Side-chain changes at the interface between a minibinder and OppF

A surface that mixes exposed hydrophobic side chains with charges of both signs poses a double problem: a binder must cover the nonpolar groups without leaving the charged ones buried and unpaired. Such a site on the oligopeptide transport ATP-binding protein OppF was the target of an 87-residue minibinder. None of the designs was made or assayed, and all structures and binding effects are predictions.

Target sequence: MTAPLLEVTDLVVEYPGKGFRAEPFRALKGVSLDILPGETVGLVGESGSGKTTLGRAALGLAPVTGGTITYDGRDISHLTRRQRRTLTSEIQVVFQDPYSSLNPSMTIEEILIEPLRAAGIAKTTARTRVRDLLDQVGLPADARDRLPREFSGGQRQRVAIARALALEPRLIVCDEPVSALDLSTQARVLDLFVEIQERTGVAYLFVTHDLAVVRHVSHRVAVMYRGEIVEYGDGDRVTSEPEHPYTQRLFMAAPVPDPDKQEERRAARRAFLASEAAASAPGAA

Starting binder sequence: GKITKKDLNILFQTIIYYYINGDEEKIFKLLKDFLKKNGFDSFKDLSSYLLDNGFEADFYVEGDYLYIRFSDDDDNYYLAFDLKEKQ

A model of the two together, with the target as the first chain:
């Protein structure tokens, strides 16, 4: 059994009630999940379910008021800002709409160099990496001199993915990364996420409200409702044979994408994960 | 009004990106520039303006943390980040 890359145990996140709310707000009520190396865990739920808060807690952007978060065997629940800088080369993020998350006054090269320079990588090496990053996400080399407004939404998202890949992370938290894109562009960007994972072995926490998206990319699926995980398991089982009433309502109402392609991909990934589990298990049976 | 939901979304996602990459200097510059661009002397003034104009938003410091929250019909943006090592 392969050790988890990320392990979240009974995580509680509570925000103070200052400002326009008087009462404390408990966004997560004791949630548990894990992500294996090279794995995609899809995290789904309606607005207000807490799914975004879980991703933010892993990134250090939400207070851990109970439970623990462990990354690669290290407790990261309460790191200082200085200590958390050691994780920038390990854990990265891709947001919903890159128009909203890319600095509009910076060229693509400036955007892609920024994480490399912050990590202390020399400028000449960083410029070579930019060329490789653009190639990895299918953008032409001359893109480096342009501003984000000169690109389509799908192209800007490819830039955001390239930015996340810059430091060769082992985990990327993807926060609604295709929801602002049209359906044909969504499919192409989702395929890029899969191709990158196959090539690099990066793991994803894939946060989305879109059930077709989670079916496309996820090995396992966690379903969130009102700050709790109500169902968690194999992606095929959770999406096709849900056990919890909330999950049944979510997935039984949604159209099924091309089931033959989804089944082939899931079968291949199940075989891969089963072979890893068998090789790693104590007392391997 | 003067500040749109899109302006706030851009601000928040940029803050999140700089925070996870340990670039708090860029966060403080971004926040200072945002206040200046929009004619506010403080985050308290900005929060009052946003509330008066129908946004569910708040910016405040409590203990060692800067808390930022923004709610809209579709989602909540709750941020808390540590000021302890400001340089």

In the starting model, binder helix 1 lay against target Leu61, Val93 and Phe95, helix 2 supplied salt bridges, and the strands reached target Tyr15, Phe20 and Arg56. A script chose the binder mutations. Each variant was built from and compared with the reference, the best design up to that point, initially the starting binder.

Y18L+Y19D was expected to hurt binding severely. In helix 1 of the reference, Tyr18 hydrogen-bonded to and rested against target Glu114, while binder Tyr19 covered target Leu61. The variant could not be placed reliably, so its contacts were unknown. Losing a hydrogen bond and bringing a carboxylate near a leucine were both plausible costs.

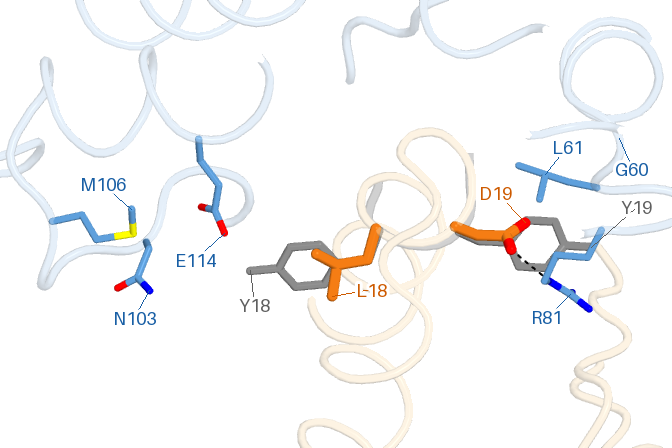
Y18L+Y19D near target Leu61, Arg81 and Glu114, with old side chains in gray, new ones in orange and target residues in blue. Each close-up shows one of several predicted models, with close polar atoms joined by dashes; the description keeps to bonds found in a majority of the models.

A80G was predicted to make little difference and was not kept. Neither residue at this strand 3 position held a steady target contact, although binder Asp58 lost its packing against target Phe20.

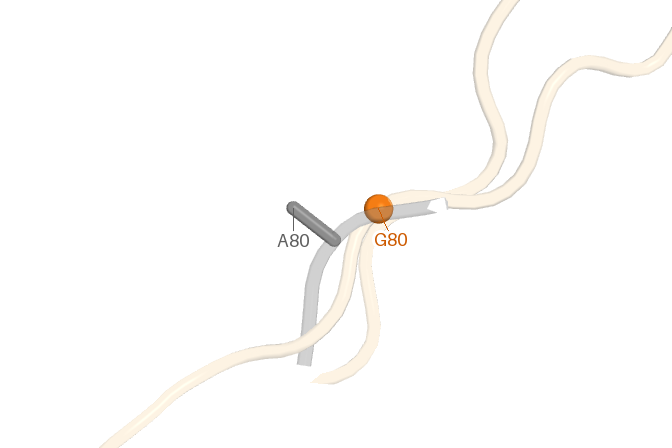
A80G, with the old binder overlaid on the new pose and no target residue close enough to draw.

For Y17H+E24R, the expected harm was large. Binder Tyr17 in helix 1 had leaned on target Arg163, and binder Glu24 in helix 2 had formed salt bridges with target Arg81 and Arg85. No dependable model of the new complex emerged. Placing arginine beside those arginines probably introduced repulsion, though the smaller ring at position 17 may also have mattered.

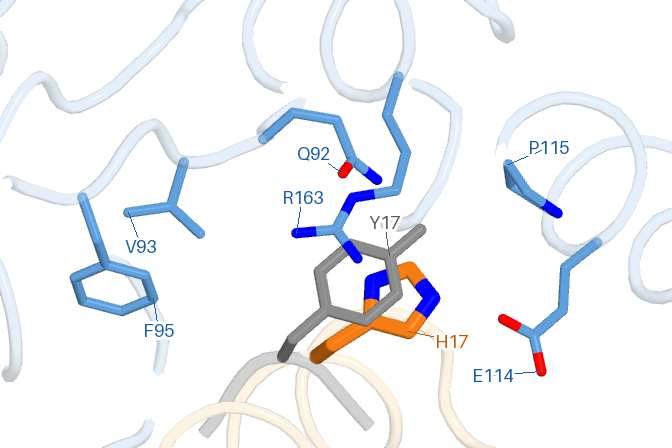
Y17H beside target Phe95, Pro115 and Arg163.

Q13L+Y19Q, both in helix 1, was expected to hurt. Leucine retained the contacts of binder Gln13 with target Phe95 and Ser100, and binder Gln19 still met target Leu61. The unchanged partners did not explain the result, although a polar amide might cover leucine less well than an aromatic ring.

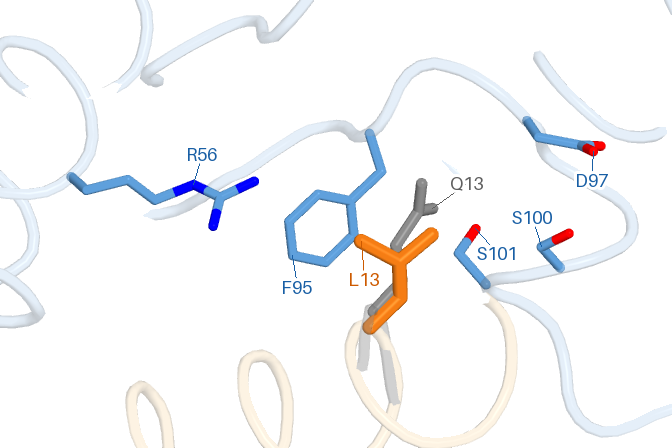
Q13L beside target Phe95 and Ser100.

Y78Q left predicted binding about the same and was not adopted. In strand 3, tyrosine had rested on target Tyr15, whereas glutamine only grazed target Leu61. Binder Gln13 also parted from target Ser100. These contacts appeared dispensable in this pose.

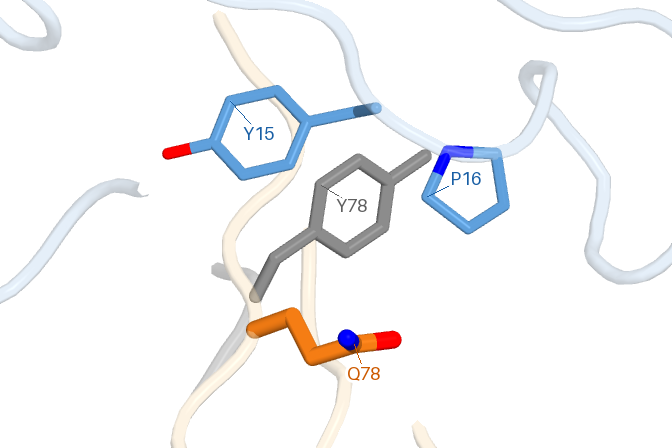
Y78Q near target Tyr15 and Pro16, with the old binder overlaid on the new pose.

N76P was expected to help, and this variant became the reference. In the loop before strand 3, asparagine had made a backbone hydrogen bond to target Arg56. Proline made one to target Tyr15 instead and packed against that residue and target Arg21. Elsewhere, binder Leu51 gained contact with target Phe20, binder Asp58 hydrogen-bonded to the Phe20 backbone, and binder Glu62 paired with target Lys18. Proline restricts backbone rotation and may have settled the binder against this target loop.

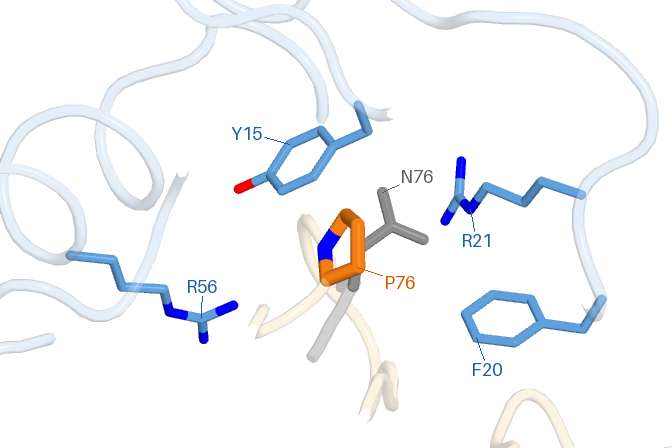
N76P among target Tyr15, Phe20, Arg21 and Arg56, with the old binder overlaid on the new pose.

The next variant, Y19F+D58S, was expected to hurt. Phenylalanine preserved the tyrosine's packing with target Leu61 and Arg81. Serine in strand 1, however, lost the aspartate's contacts with target Gly19 and Phe20, including the hydrogen bond. Binder Leu51, Glu56 and Glu62 also lost contacts with that loop, while binder Pro76 gained a backbone hydrogen bond to target Arg56. A looser hold on the loop was a likely cause, though neither mutation was tried alone.

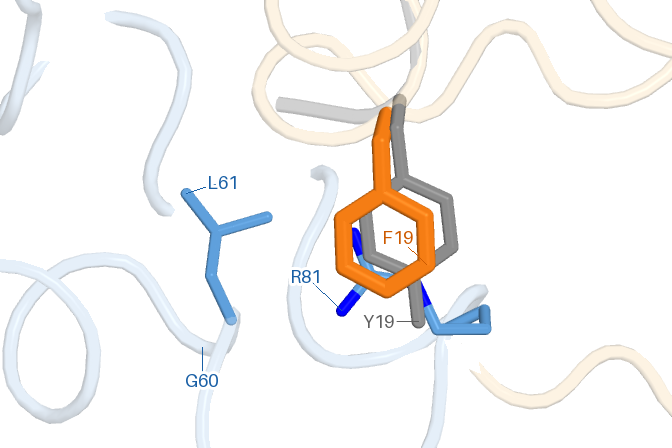
Y19F beside target Leu61 and Arg81.

Together, E24D+D52E were expected to help, and both joined N76P in the reference. The shorter binder Asp24 kept the salt bridge to target Arg81 but no longer packed against it. Position 52 in helix 3 had no stable target contact before or after. Binder Gln13, Asp58 and Leu79 lost packing with target Phe95, Gly19 and Leu61, respectively, so the contacts left the gain unexplained.

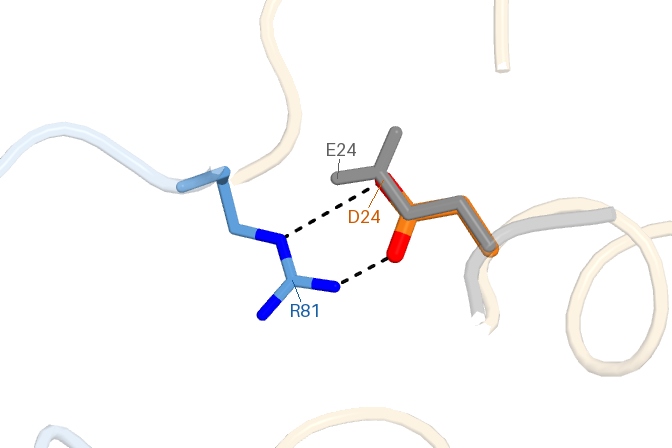
E24D beside target Arg81.

Y17F+E62K was predicted to hurt. Binder Phe17 kept target Arg163 as a partner and added Pro115, but the lysine in strand 1 gave up the salt bridge to target Lys18 and merely brushed Gly19. Reversing the charge opposite a lysine may have outweighed the added packing, although loss of the tyrosine hydroxyl could also have contributed.

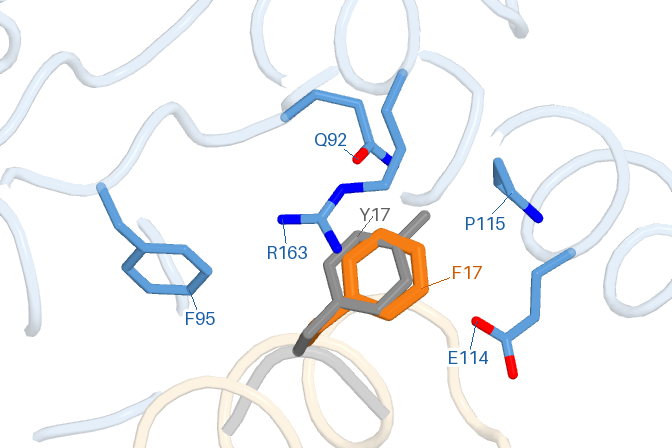
Y17F near target Phe95, Pro115 and Arg163.

Binding was also expected to suffer with R69V+Y78K. Binder Arg69 in strand 2 had lain against target Lys18 and Phe20 and hydrogen-bonded to the Lys18 backbone. Binder Tyr78 by now contacted target Tyr15, Pro16 and Pro63 and shared a backbone hydrogen bond with target Leu61. Neither replacement engaged the target steadily, suggesting that the sheet had lost much of its grip.

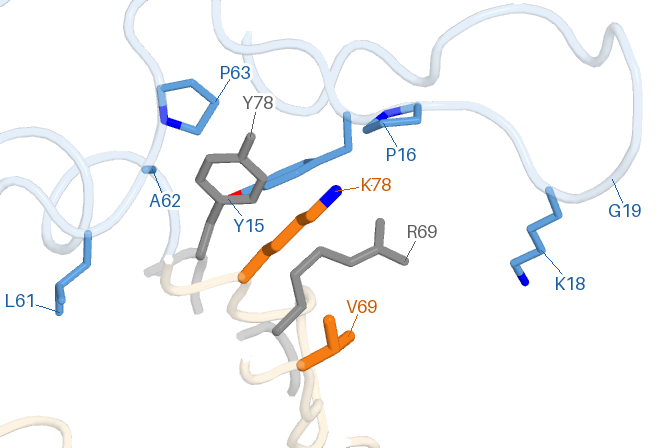
R69V+Y78K near target Tyr15, Pro16, Lys18, Leu61 and Pro63.

K26R+Y60F was expected to hurt. In helix 2, lysine had paired with target Glu114, whereas arginine lost that bridge and sat near the like charge of target Arg117. In strand 1, phenylalanine lost the tyrosine's faint contacts with target Pro16 and Lys18, and binder Arg69 stopped packing against Lys18. Either site could have been responsible.

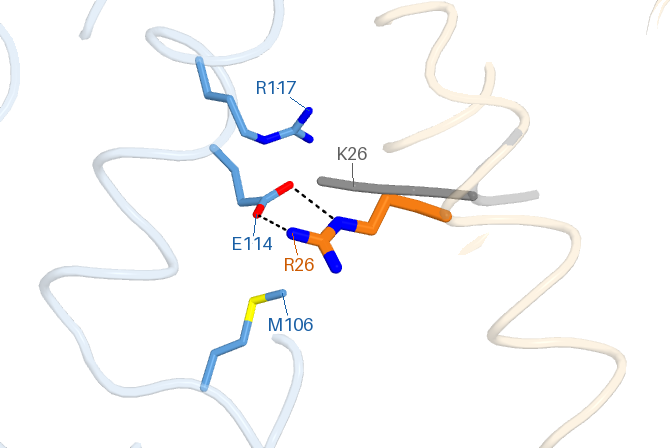
K26R near target Glu114 and Arg117.

The prediction for L51F+D75Q was that it would hurt. In helix 3, phenylalanine failed to keep the leucine's contact with target Phe20, and binder Arg69 again lost its packing with target Lys18. Glutamine at loop position 75 preserved the hydrogen bonds to target Thr53 and Arg56. Poor fit of the larger ring was one possible cause, and removal of a negative charge near Arg56 was another.

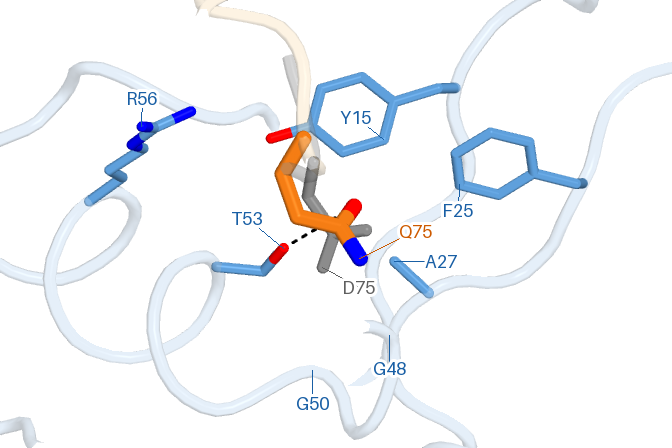
D75Q near target Phe25, Thr53 and Arg56.

F55W+E56F was expected neither to help nor to hurt, and the reference stood. In this binder loop, tryptophan lost a marginal contact with target Phe20. Binder Phe56 only skimmed target Gly19, where glutamate had packed against Phe20 and paired with target Arg21. Those interactions apparently contributed little, or their loss was offset.

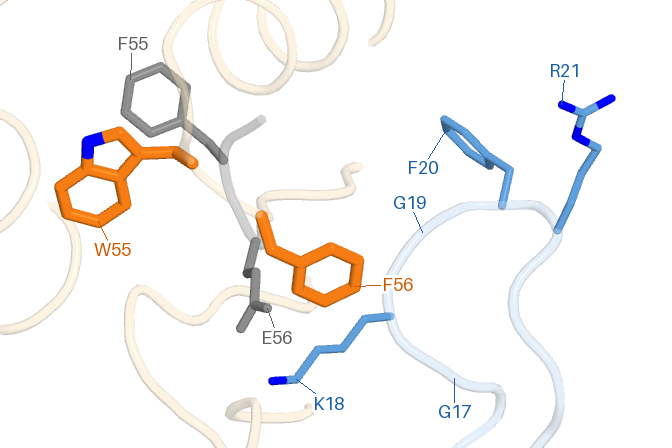
F55W+E56F beside target Gly19, Phe20 and Arg21.

I16Y+D73N was expected to hurt. Binder Ile16 in helix 1 had spanned target Leu61 and Phe95, but tyrosine reached only Phe95. At loop position 73, asparagine lost just a glancing contact with target Ser47, and binder Arg69 also lost packing with target Lys18. The branched aliphatic side chain probably fitted this hydrophobic patch better, although its effect was not isolated.

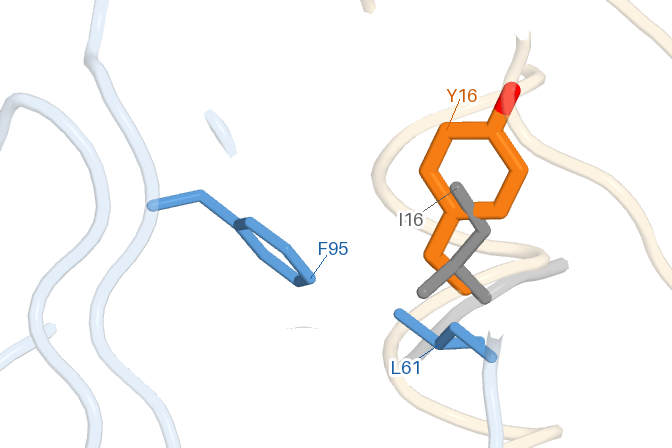
I16Y beside target Leu61 and Phe95.

Q13Y+K26R was expected to help, and both mutations were carried forward. Binder Tyr13 kept the packing with target Ser100 and exchanged a hydrogen bond to the target Ser101 backbone for contact with Phe95. Binder Tyr17 gained target Phe95 and Pro115, and binder Ser71 hydrogen-bonded to target Arg21. Binder Arg26 again lay near target Arg117 but this time retained the bridge to Glu114. Since K26R had also appeared in an unfavorable variant, aromatic packing around Phe95 seemed the likelier explanation, though it remained unproven.

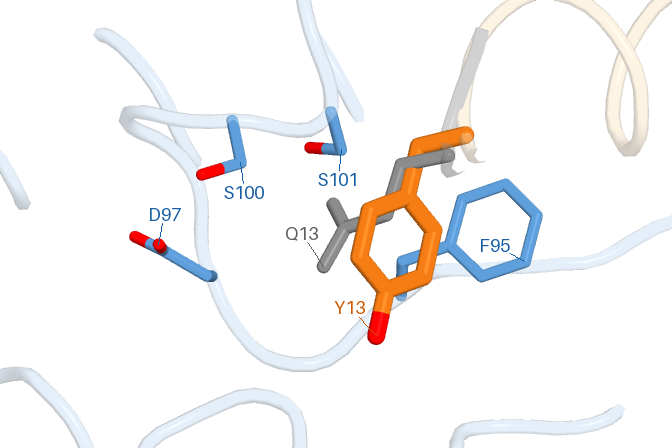
Q13Y beside target Phe95, Ser100 and Ser101.

E56I+Y77A was expected to hurt greatly. Binder Tyr77 in strand 3 had hydrogen-bonded to target Arg56 and Asp175 and packed against target Arg56, Leu61 and Phe95, whereas alanine scarcely reached Thr52 and Arg56. Isoleucine lost the glutamate's contacts with target Phe20 and Arg21, and binder Asp58, Tyr60 and Glu62 lost interactions with the same loop. Because replacing binder Glu56 had been tolerated earlier, removal of the tyrosine was probably the larger cost.

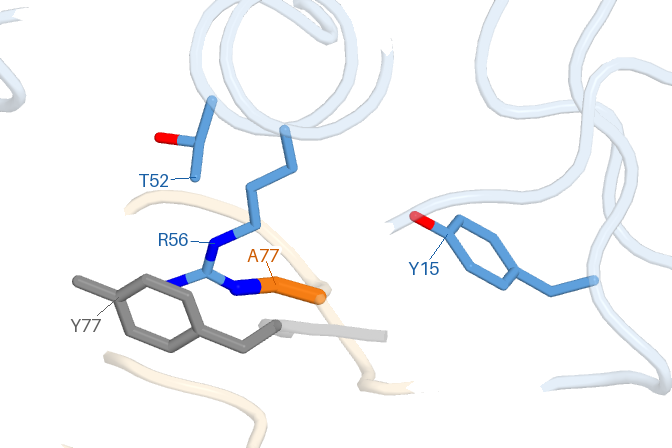
Y77A near target Tyr15, Thr52 and Arg56, with the old binder overlaid on the new pose.

The best design overall carried Q13Y+E24D+K26R+D52E+N76P. It was predicted to bind far better than the starting binder, and its interface was modelled with confidence.

Final binder sequence: GKITKKDLNILFYTIIYYYINGDDERIFKLLKDFLKKNGFDSFKDLSSYLLENGFEADFYVEGDYLYIRFSDDDDPYYLAFDLKEKQ

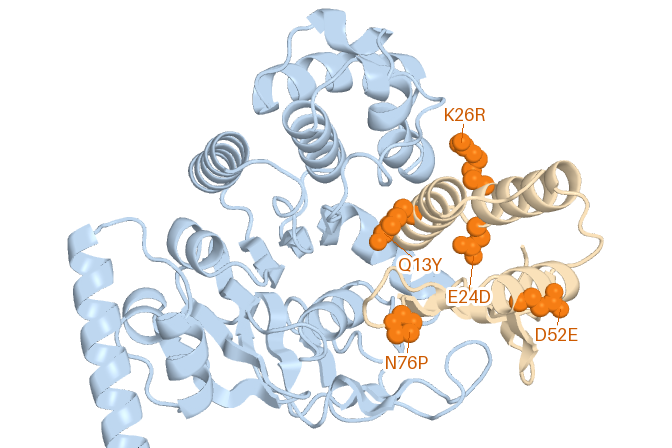
The final complex, with the target in pale blue, the binder in pale orange and side chains that differ from the start as orange spheres.

The predictions favored a binder that covered target Leu61 and Phe95 with aromatic side chains at positions 13, 17 and 19, isoleucines at 16 and 20, and a tyrosine at 77 that could also hydrogen-bond. Along the target segment from Tyr15 to Arg21, they favored binder Pro76, the only gain traced to a single mutation, supported by binder Leu51, Asp58, Glu62 and Arg69. Among the polar contacts, they favored an acid at binder position 24 facing target Arg81, with binder Tyr18 and a basic residue at 26 facing target Glu114. Judging from paired mutations, the changes to avoid were charge reversal at binder positions 24 and 62, polar nonaromatic residues at 19, bulky rings at 16 and 51, and shortened side chains at 58, 69 and 77.